The target was the sporulation initiation factor Spo0A C-terminal domain-containing protein from Dorea.

Target sequence: MENATLQVLSKCNITPKYKGYTYLPVAVRLADQYMREPLCIMADIYPVIGQIYDESPRKVERAIRKVVEVGWQNNREYMVEIMGFGAKKCPGSAQFIDALVYYINWKMTHTSQQECRGILETQQ

Starting antibody Fv, numbered sequentially along each chain: VH: EVQLVQSGAEVKKPGESLKISCKGSGYTFTKSFIGWVRQMPGKGLEWMGMIFPYNSITRYSPSFQGQVTISADKSITTAYLQWSSLKASDTAMYYCARIDIRDFGKGFDPWGQGTLVTVSS VL: DIVMTQTPLSSPVTLGQPASISCRSSQSLLGSDGITGLSWLQQRPGQPPRLLIYKASDRDSGVPDRFSGSGAGTDFTLKISRVEAEDVGVYYCMQLNRQPYTFGGGTKVEIK

Structure prediction before any mutation:
């Protein structure tokens, strides 16, 4: 499975029966496009997804929130890993998207780069 | 067939305003982004920004933030690129291009034919 | 910003011979959706850019099979197996992985 967001959903036993299964990867892709900019997901992402899939922005948010809630129930420890230090309760949909974008980019990119740099620096 | 047709070439003086257009057809205009790209004479390509015409969500390259305004009128399936006060350094070819995010990996496709803007005294 | 570096700047080629263009990005172009956001564009003299290759290796509809793209991560190649007169122009790589979207500096293919 090449899609990092779908890998996350799979680890949480989330299936295509949830509408959020379709929306979350698109939300992550859009947020990743905008990366490092001030971003209001409710204003900048959900209306775009809603227009594409002929849904209201509120229904898009609700569908993603459901997926986040199911993930929190099914694999709390993994969801906490994604959210980072101090996560005590199920995050909101927008909060989770922000964390997930950072988690995917940081874990895949920083870990590989830091391992390479660490090896080179240690061998000075 | 999906087409983007741009307004004609412009010859302007420094300090004048300008609004050029990009009209889309053959697809649902409100379900794709329209991006704008500058090509200075003899130079490469530079992404300026993009707009989602449905609700006018707009993203700018930092190099162009505050320098141009990107807008759209979805009722006539048209996107716009606008300057309030042109400079000689704005002399360039300007392209619009579509991104359909359901087929995101496909990049910018199609491209408009370009609008040449010449700014000289 | 993701920096895109193309080499060579100019590729004079004899008709019927191959051409190869390199593009290197300063960061991986593998997106969070598993899609590599690297496109190759052709700009013939006096014409707008035209999409040739997307997702690093997928040919757009109507693009001759003498054009092929390869690569992953940060290193990408466009190959023209047998250059024809109509292939004269400037070729750009472009990333759509992160804003601002950026292009390589271009490679001019010409017949010598």
């Amino acid at each position: 499975m090449e899609n990092a967001t779908l890998q996350v959903l799979s680890k949480c036993n989330i299936t295509p029966k949830y509408k959020g299964y379709t929306y979350l990867p698109v939300a992550v892709r859009l947020a990743d496009q905008y990366m490092r900019e001030p971003l209001c997901i409710m204003a900048d992402i959900y209306p775009v997804i809603g227009q594409i899939y002929d849904e209201s922005p509120r229904k898009v948010e609700r569908a993603i929130r459901k997926v986040v809630e199911v993930g929190w129930q099914n694999n709390r420890e993994y969801m906490v890993e994604i959210m980072g230090f101090g996560a005590k309760k199920c995050p909101g949909s927008a909060q989770f998207i922000d964390a997930l974008v950072y988690y995917i980019n940081w874990k895949m990119t920083h870990t590989s780069q830091q391992e390479c740099r660490g090896i080179l620096e240690t061998q000075q | 067939e999906v087409q983007l047709v741009q307004s004609g070439a412009e010859v302007k003086k420094p300090g004048e305003s300008l609004k050029i257009s990009c009209k889309g057809s053959g697809y649902t205009f409100t379900k794709s982004f329209i991006g704008w790209v500058r090509q200075m004479p003899g130079k490469g390509l530079e992404w300026m920004g993009m707009i989602f015409p449905y609700n006018s969500i707009t993203r700018y390259s930092p190099s162009f933030q505050g320098q141009v305004t990107i807008s759209a009128d979805k009722s006539i399936t048209t996107a716009y690129l606008q300057w309030s006060s042109l400079k000689a350094s704005d002399t360039a070819m300007y392209y619009c291009a579509r991104i359909d995010i359901r087929d995101f990996g496909k990049g910018f496709d199609p491209w408009g034919q370009g609008t040449l803007v010449t700014v000289s005294s | 910003d993701i920096v895109m570096t193309q080499t060579p700047l100019s590729s004079p080629v004899t008709l019927g011979q191959p051409a190869s263009i390199s593009c290197r990005s300063s960061q991986s172009l593998l997106g969070s959706d598993g899609i590599t956001g690297l496109s190759w564009l052709q700009q013939r003299p006096g014409q707008p850019p035209r999409l040739l290759i997307y997702k690093a290796s997928d040919r757009d509809s109507g693009v001759p099979d003498r054009f092929s793209g390869s690569g992953a991560g940060t290193d990408f190649t466009l190959k023209i197996s047998r250059v024809e007169a109509e292939d004269v122009g400037v070729y750009y790589c472009m990333q759509l992985n992160r804003q601002p979207y950026t292009f390589g500096g271009g490679t001019k293919v010409e017949i010598k």

All structures and binding outcomes here were predicted by computation, and none was measured.

The first mutant paired VH I101W with VL D33Q and ranked far worse than the starting design. VH Ile101 had packed against the target's Leu30 and Ile52, while VL Asp33 had formed a salt bridge with target Arg29. Tryptophan added bulk and glutamine removed a charge. Either could have hurt, but the mutant could not be placed reliably on the target.

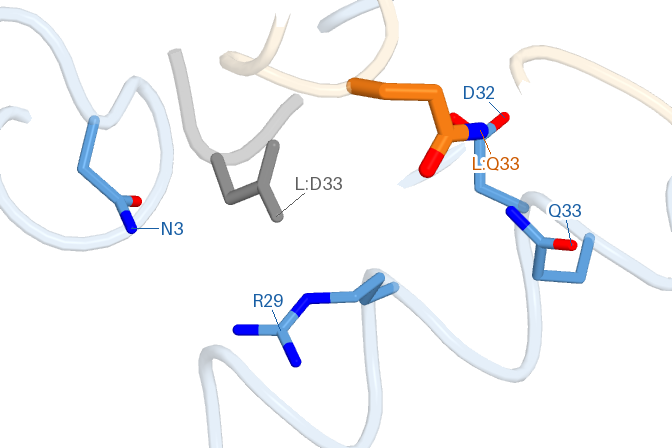
VL D33Q overlaid on the starting pose, with the old side chain gray, the new one orange, and target Asn3, Arg29, Asp32 and Gln33 blue. The close-ups each come from a single predicted structure, whose polar contacts are dashed; only those that persist from model to model count as bonds in the text.

With VH Y54R/N55H/F104I, predicted affinity decreased sharply. VH Tyr54 had rested on target Gln51, VH Asn55 had grazed Pro47, and VH Phe104 had covered Arg29 and Gln33. Losing the aromatic surfaces was a plausible cause, although there was no dependable pose to confirm it.

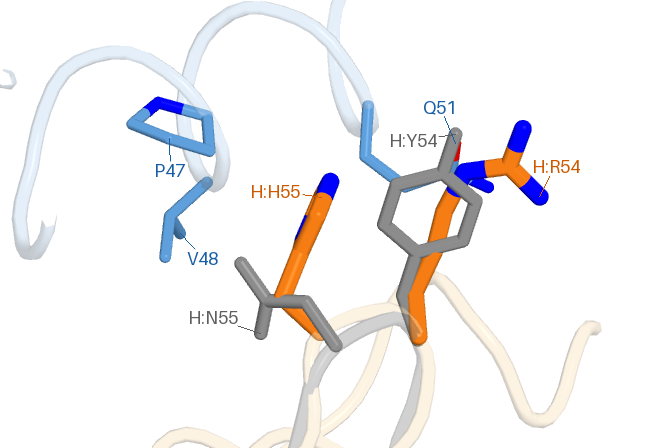
VH Y54R/N55H overlaid on the starting pose, near target Pro47, Val48 and Gln51.

VL S32F/N97G ranked better and became the current lead. Where VL Ser32 had packed only against target Ile104, the phenylalanine also reached Val28, Asp32, Val101 and Asn105, a partly hydrophobic patch suited to a ring. VL position 97 made little contact before or after. Elsewhere, VH Ile101 traded target Leu30 for Val48 and Gln51. With both replacements made together, neither could take sole credit.

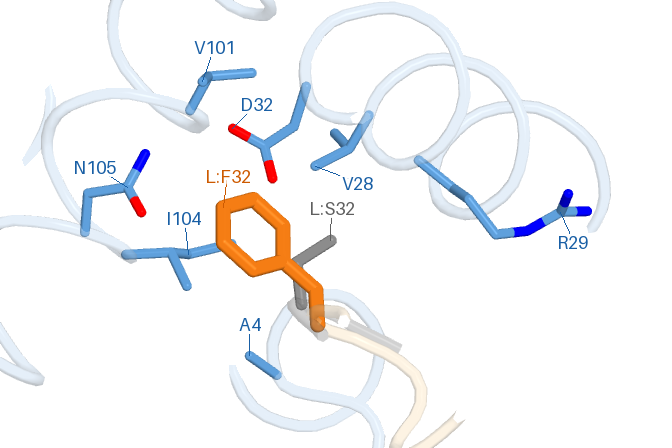
VL S32F with target Val28, Asp32, Val101, Ile104 and Asn105.

Combining VH F33Y/I57V with VL Q99L increased predicted affinity, and all three were carried forward. VL Leu99 kept the glutamine's packing against target Tyr34, added packing against Gln33, and formed a main-chain hydrogen bond with Gln33 in place of a bond to Tyr34. VH position 57 moved from target Asp44 to Ala43, while VH position 33 loosened its contact with Val48. Better nonpolar packing by the leucine and valine may have outweighed that loss.

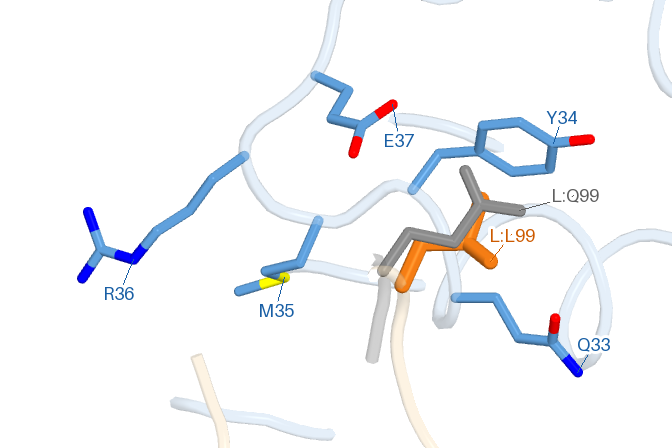
VL Q99L beside the target stretch from Gln33 to Glu37.

VH S56G with VL G34D left predicted affinity about the same, so the current lead stayed. VH position 56 had no consistent contact as either residue. VL Gly34 had brushed target Glu2, and the aspartate lay against Met1 instead. Chain ends are often mobile, so a contact there may have been worth little.

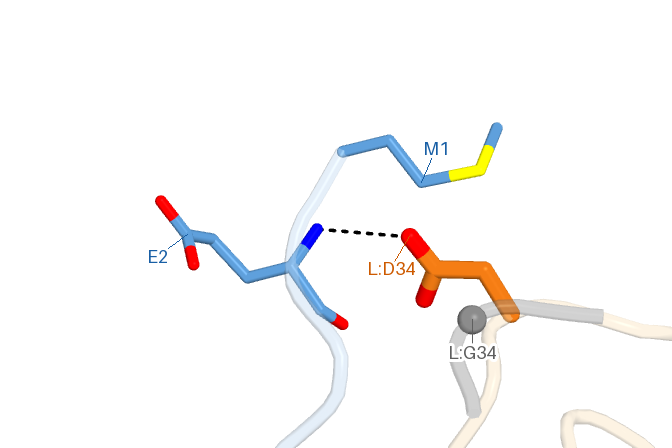
VL G34D near target Met1 and Glu2.

VH G105F with VL F32S was predicted to be helpful, and this mutant became the current lead. VH Gly105 had made no lasting contact, whereas phenylalanine lay against target Arg29 and Gln33, whose long side chains offer a ring some surface to rest on. Restoring VL Ser32 gave up the broader patch but kept packing against target Ile104 and a backbone hydrogen bond with Ala4. The new ring was the likelier source of the gain, though it was not tested alone.

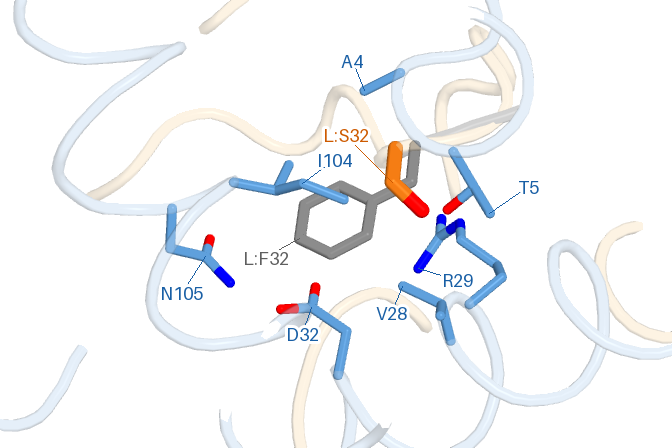
VL F32S with target Ala4, Val28, Asp32, Ile104 and Asn105.

The mutant carrying VH Y54F and VL L96N ranked level with the current lead and was not kept. VH Phe54 covered target Pro47 and Gln51 just as tyrosine had, suggesting that the hydroxyl was dispensable. VL position 96 only skimmed target Gln33 with either side chain.

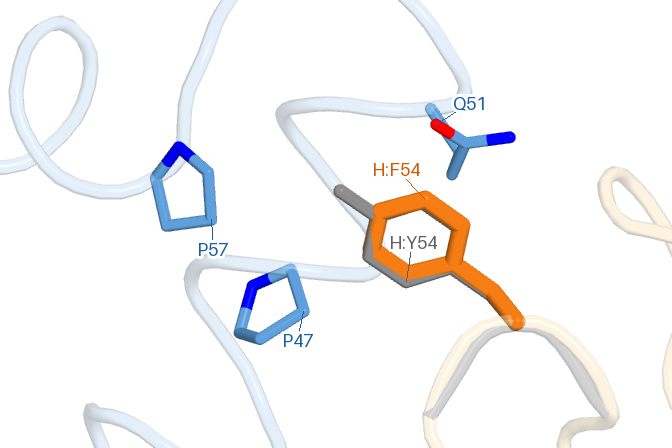
VH Y54F with target Pro47, Gln51 and Pro57.

VH V57M with VL L29E/D33E caused a large decrease in predicted affinity. The pose shifted, and VL Glu33 sat against target Asn3 without the aspartate's salt bridge to Arg29, despite having the same charge. VH Met57 met target Tyr34 and Asp44 instead of Ala43, while VH Arg59 lost its packing against Tyr34. VL position 29 remained peripheral. The longer side chains at VL 33 and VH 57 may have been a poor fit for the earlier arrangement.

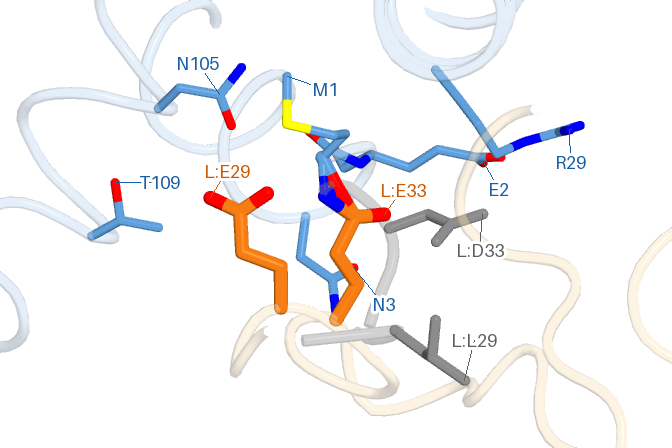
VL L29E/D33E with target Asn3, Arg29, Asn105 and Thr109.

VL G31Y/I35L ranked worse. VL Gly31 had lightly touched target Arg29, and the tyrosine merely grazed Met1. VL Leu35 lost the backbone hydrogen bond that isoleucine had made to Arg29. Nearby, VL Ser32 let go of target Ala4 and Ile104, and VL Asp33 exchanged packing against Arg29 for hydrogen bonds to Glu2 and Asn3. This suggested that CDR-L1 had settled in a less favorable position.

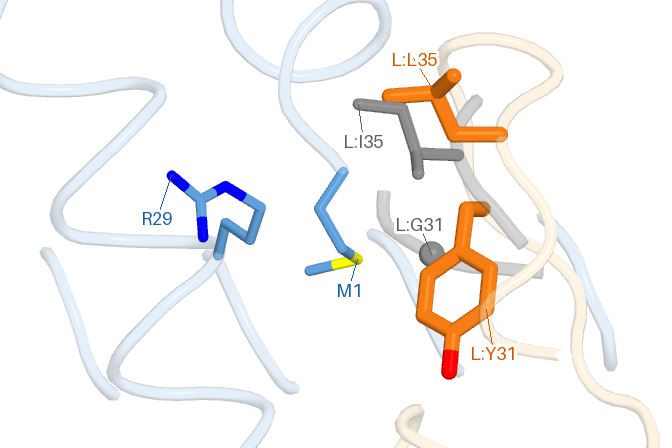
VL G31Y/I35L with target Met1 and Arg29.

VH R102S with VL R98H was predicted to be harmless, though no improvement, and was set aside. VH Ser102 lost the arginine's salt bridge to target Asp54 and its hydrogen bond to Ile52. VL His98 lost a salt bridge to target Asp32 and a hydrogen bond to Asn105, but still bonded to the Asp32 backbone and packed against Asp32 and Met35. These charge pairs may have added little, as often happens where water competes for them.

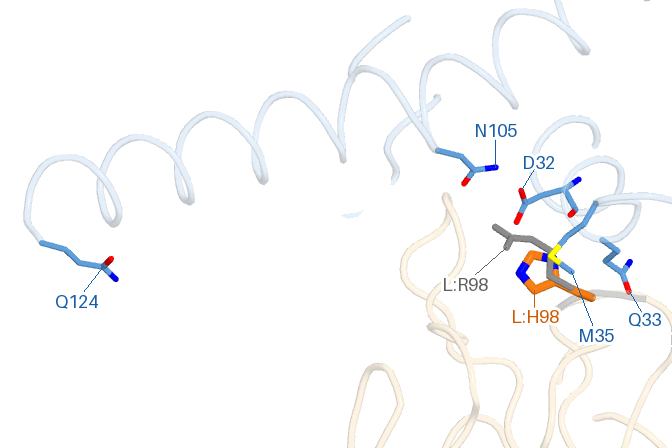
VL R98H with target Asp32, Gln33, Met35 and Asn105.

Pairing VH R59Y with VL D33E was predicted to be very harmful. VH Arg59 had packed against target Tyr34, hydrogen-bonded to the Pro38 backbone and formed a salt bridge with Asp44. Tyrosine could not supply that charge, and glutamate may again have disturbed the pairing with target Arg29. No trustworthy pose emerged to show which mattered.

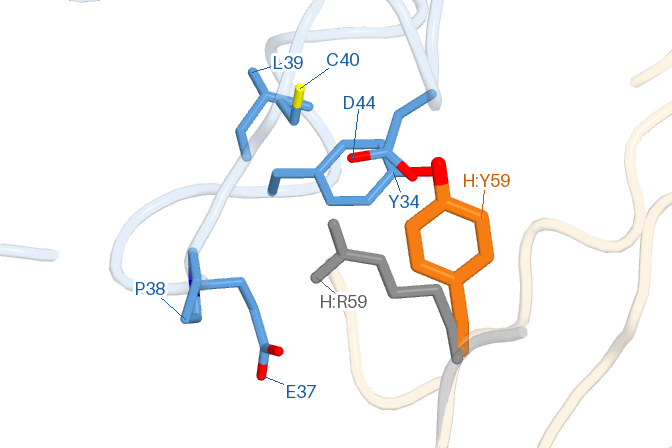
VH R59Y overlaid on the current lead's pose, near target Tyr34, Glu37, Pro38 and Asp44.

Predicted affinity hardly moved with VH Y33F/V57A and VL Y101F, leaving the current lead in place. VH Phe33 regained packing against target Val48, while VH Ala57 kept only a faint touch on Ala43. VL Phe101 lost the tyrosine's hydrogen bond to target Gln33 and most of its packing. These contacts were perhaps minor, or the gain offset the losses.

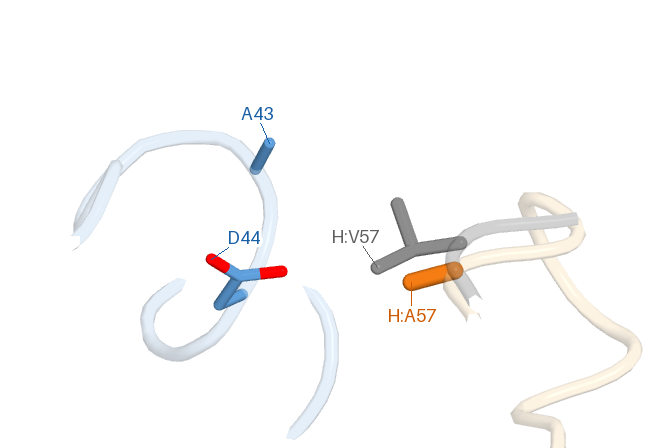
VH V57A beside target Ala43 and Asp44.

VH F52Y/R102N ranked far worse. VH Phe52 had sat against target Pro47, Val48 and Gln51, but in a shifted pose the tyrosine retained only Val48. VH Asn102 lost the arginine's bonds to target Ile52 and Asp54. Since the earlier serine mutant had tolerated that loss, suspicion fell on the hydroxyl added at VH 52, beside a largely nonpolar patch, though the asparagine could not be excluded.

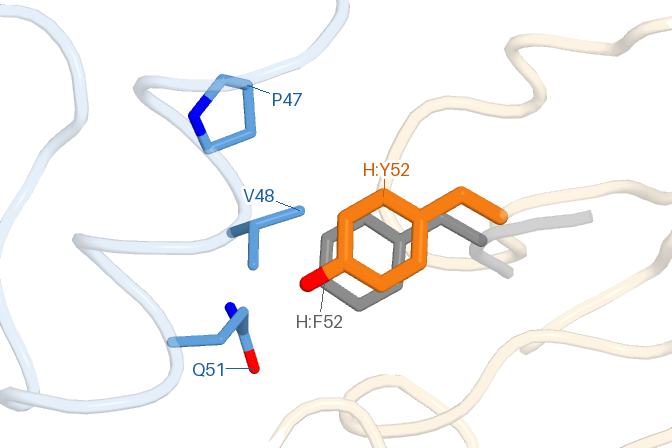
VH F52Y with target Pro47, Val48 and Gln51.

For VL D33E/R98A, predicted affinity decreased steeply. The replacements lengthened the acidic partner of target Arg29 and removed the side chain lying against target Asp32 and Met35. Unlike histidine, alanine offered little to preserve that packing. Without a reliable pose, the two effects could not be separated.

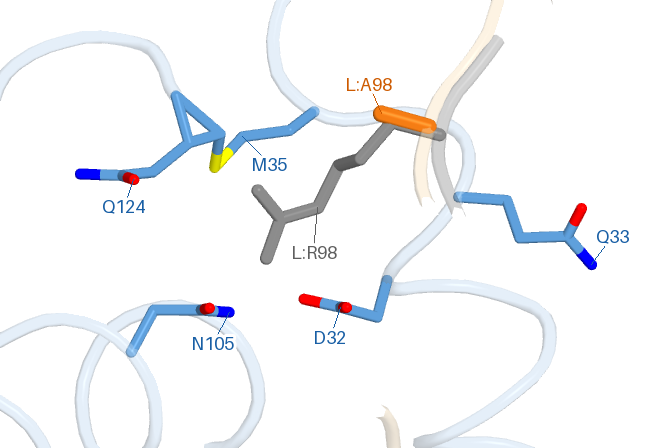
VL R98A overlaid on the current lead's pose, near target Asp32, Met35 and Asn105.

VH T30Y/V57Y was predicted to be strongly harmful. VH Thr30 had hydrogen-bonded to target Gln51 through both backbone and side chain, and VH Val57 had fitted against Ala43. Large rings may have crowded either site, but the prediction gave no convincing complex to inspect.

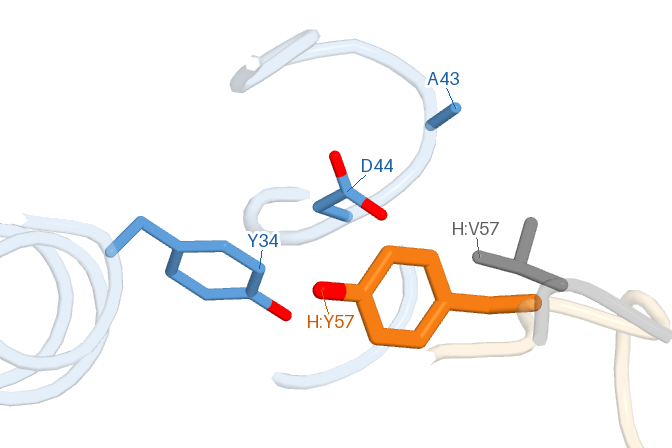
VH V57Y overlaid on the current lead's pose, near target Tyr34, Ala43 and Asp44.

VH R59Y with VL D33Q/G37Y ranked much worse than the current lead. VH Tyr59 still reached target Tyr34 and hydrogen-bonded to Asp44, and VL Gln33 still lay against Arg29, but both salt bridges were gone. VL position 37 only brushed target Arg29 before and after, while VH Phe105 and VL Ile35 lost their contacts with it. Neutral contacts seemed a poor substitute for the charge pairs, although the bulk of VL Tyr37 may also have contributed.

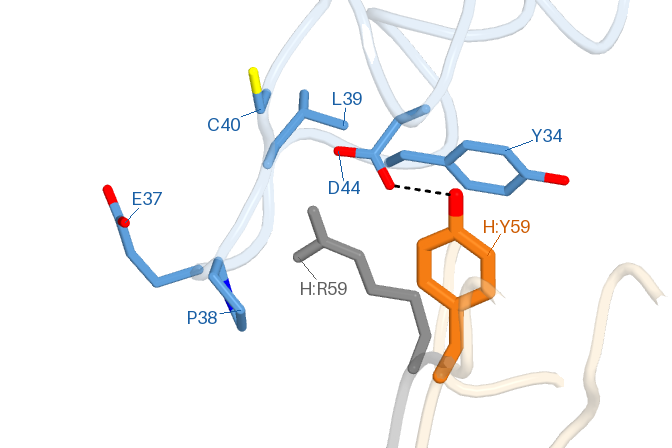
VH R59Y with target Tyr34, Glu37, Pro38 and Asp44.

The best design overall was the sixth mutant, which ranked far better than the start. It carried VH F33Y/I57V/G105F and VL N97G/Q99L, with VL position 32 back at its original serine.

Final sequences: VH: EVQLVQSGAEVKKPGESLKISCKGSGYTFTKSYIGWVRQMPGKGLEWMGMIFPYNSVTRYSPSFQGQVTISADKSITTAYLQWSSLKASDTAMYYCARIDIRDFFKGFDPWGQGTLVTVSS VL: DIVMTQTPLSSPVTLGQPASISCRSSQSLLGSDGITGLSWLQQRPGQPPRLLIYKASDRDSGVPDRFSGSGAGTDFTLKISRVEAEDVGVYYCMQLGRLPYTFGGGTKVEIK

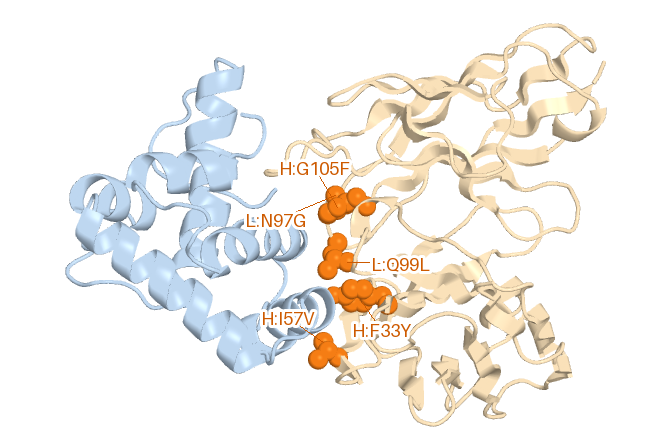
The whole final complex, with the target pale blue, the binder pale orange and the side chains that differ from the start as orange spheres.

Around target Arg29 to Tyr34, the predictions favored a short acidic side chain surrounded by good packing. VL Asp33 paired with Arg29, VH Phe104 and Phe105 supplied rings beside Gln33, and VL Leu99 lay against Tyr34. Every mutant that replaced VL Asp33 ranked far worse, even with glutamate, although each also carried other replacements.

Around target Ala43 to Ile52, the favored design used the positive charge of VH Arg59 against Asp44 and a compact nonpolar residue at VH 57. VH Phe52, an aromatic ring at VH 54 and VH Ile101 covered the target's Pro47, Val48, Gln51 and Ile52, while the small, polar VH Thr30 bonded to Gln51.

The predictions tolerated losing the hydroxyls of VH Tyr54 and VL Tyr101, and accepted serine at VH 102 together with histidine at VL 98. They disfavored combinations that broke the salt bridges to target Arg29 and Asp44, added a hydroxyl at VH 52, enlarged VH 30 or 57, or put tyrosine in place of VL Gly31 or Gly37.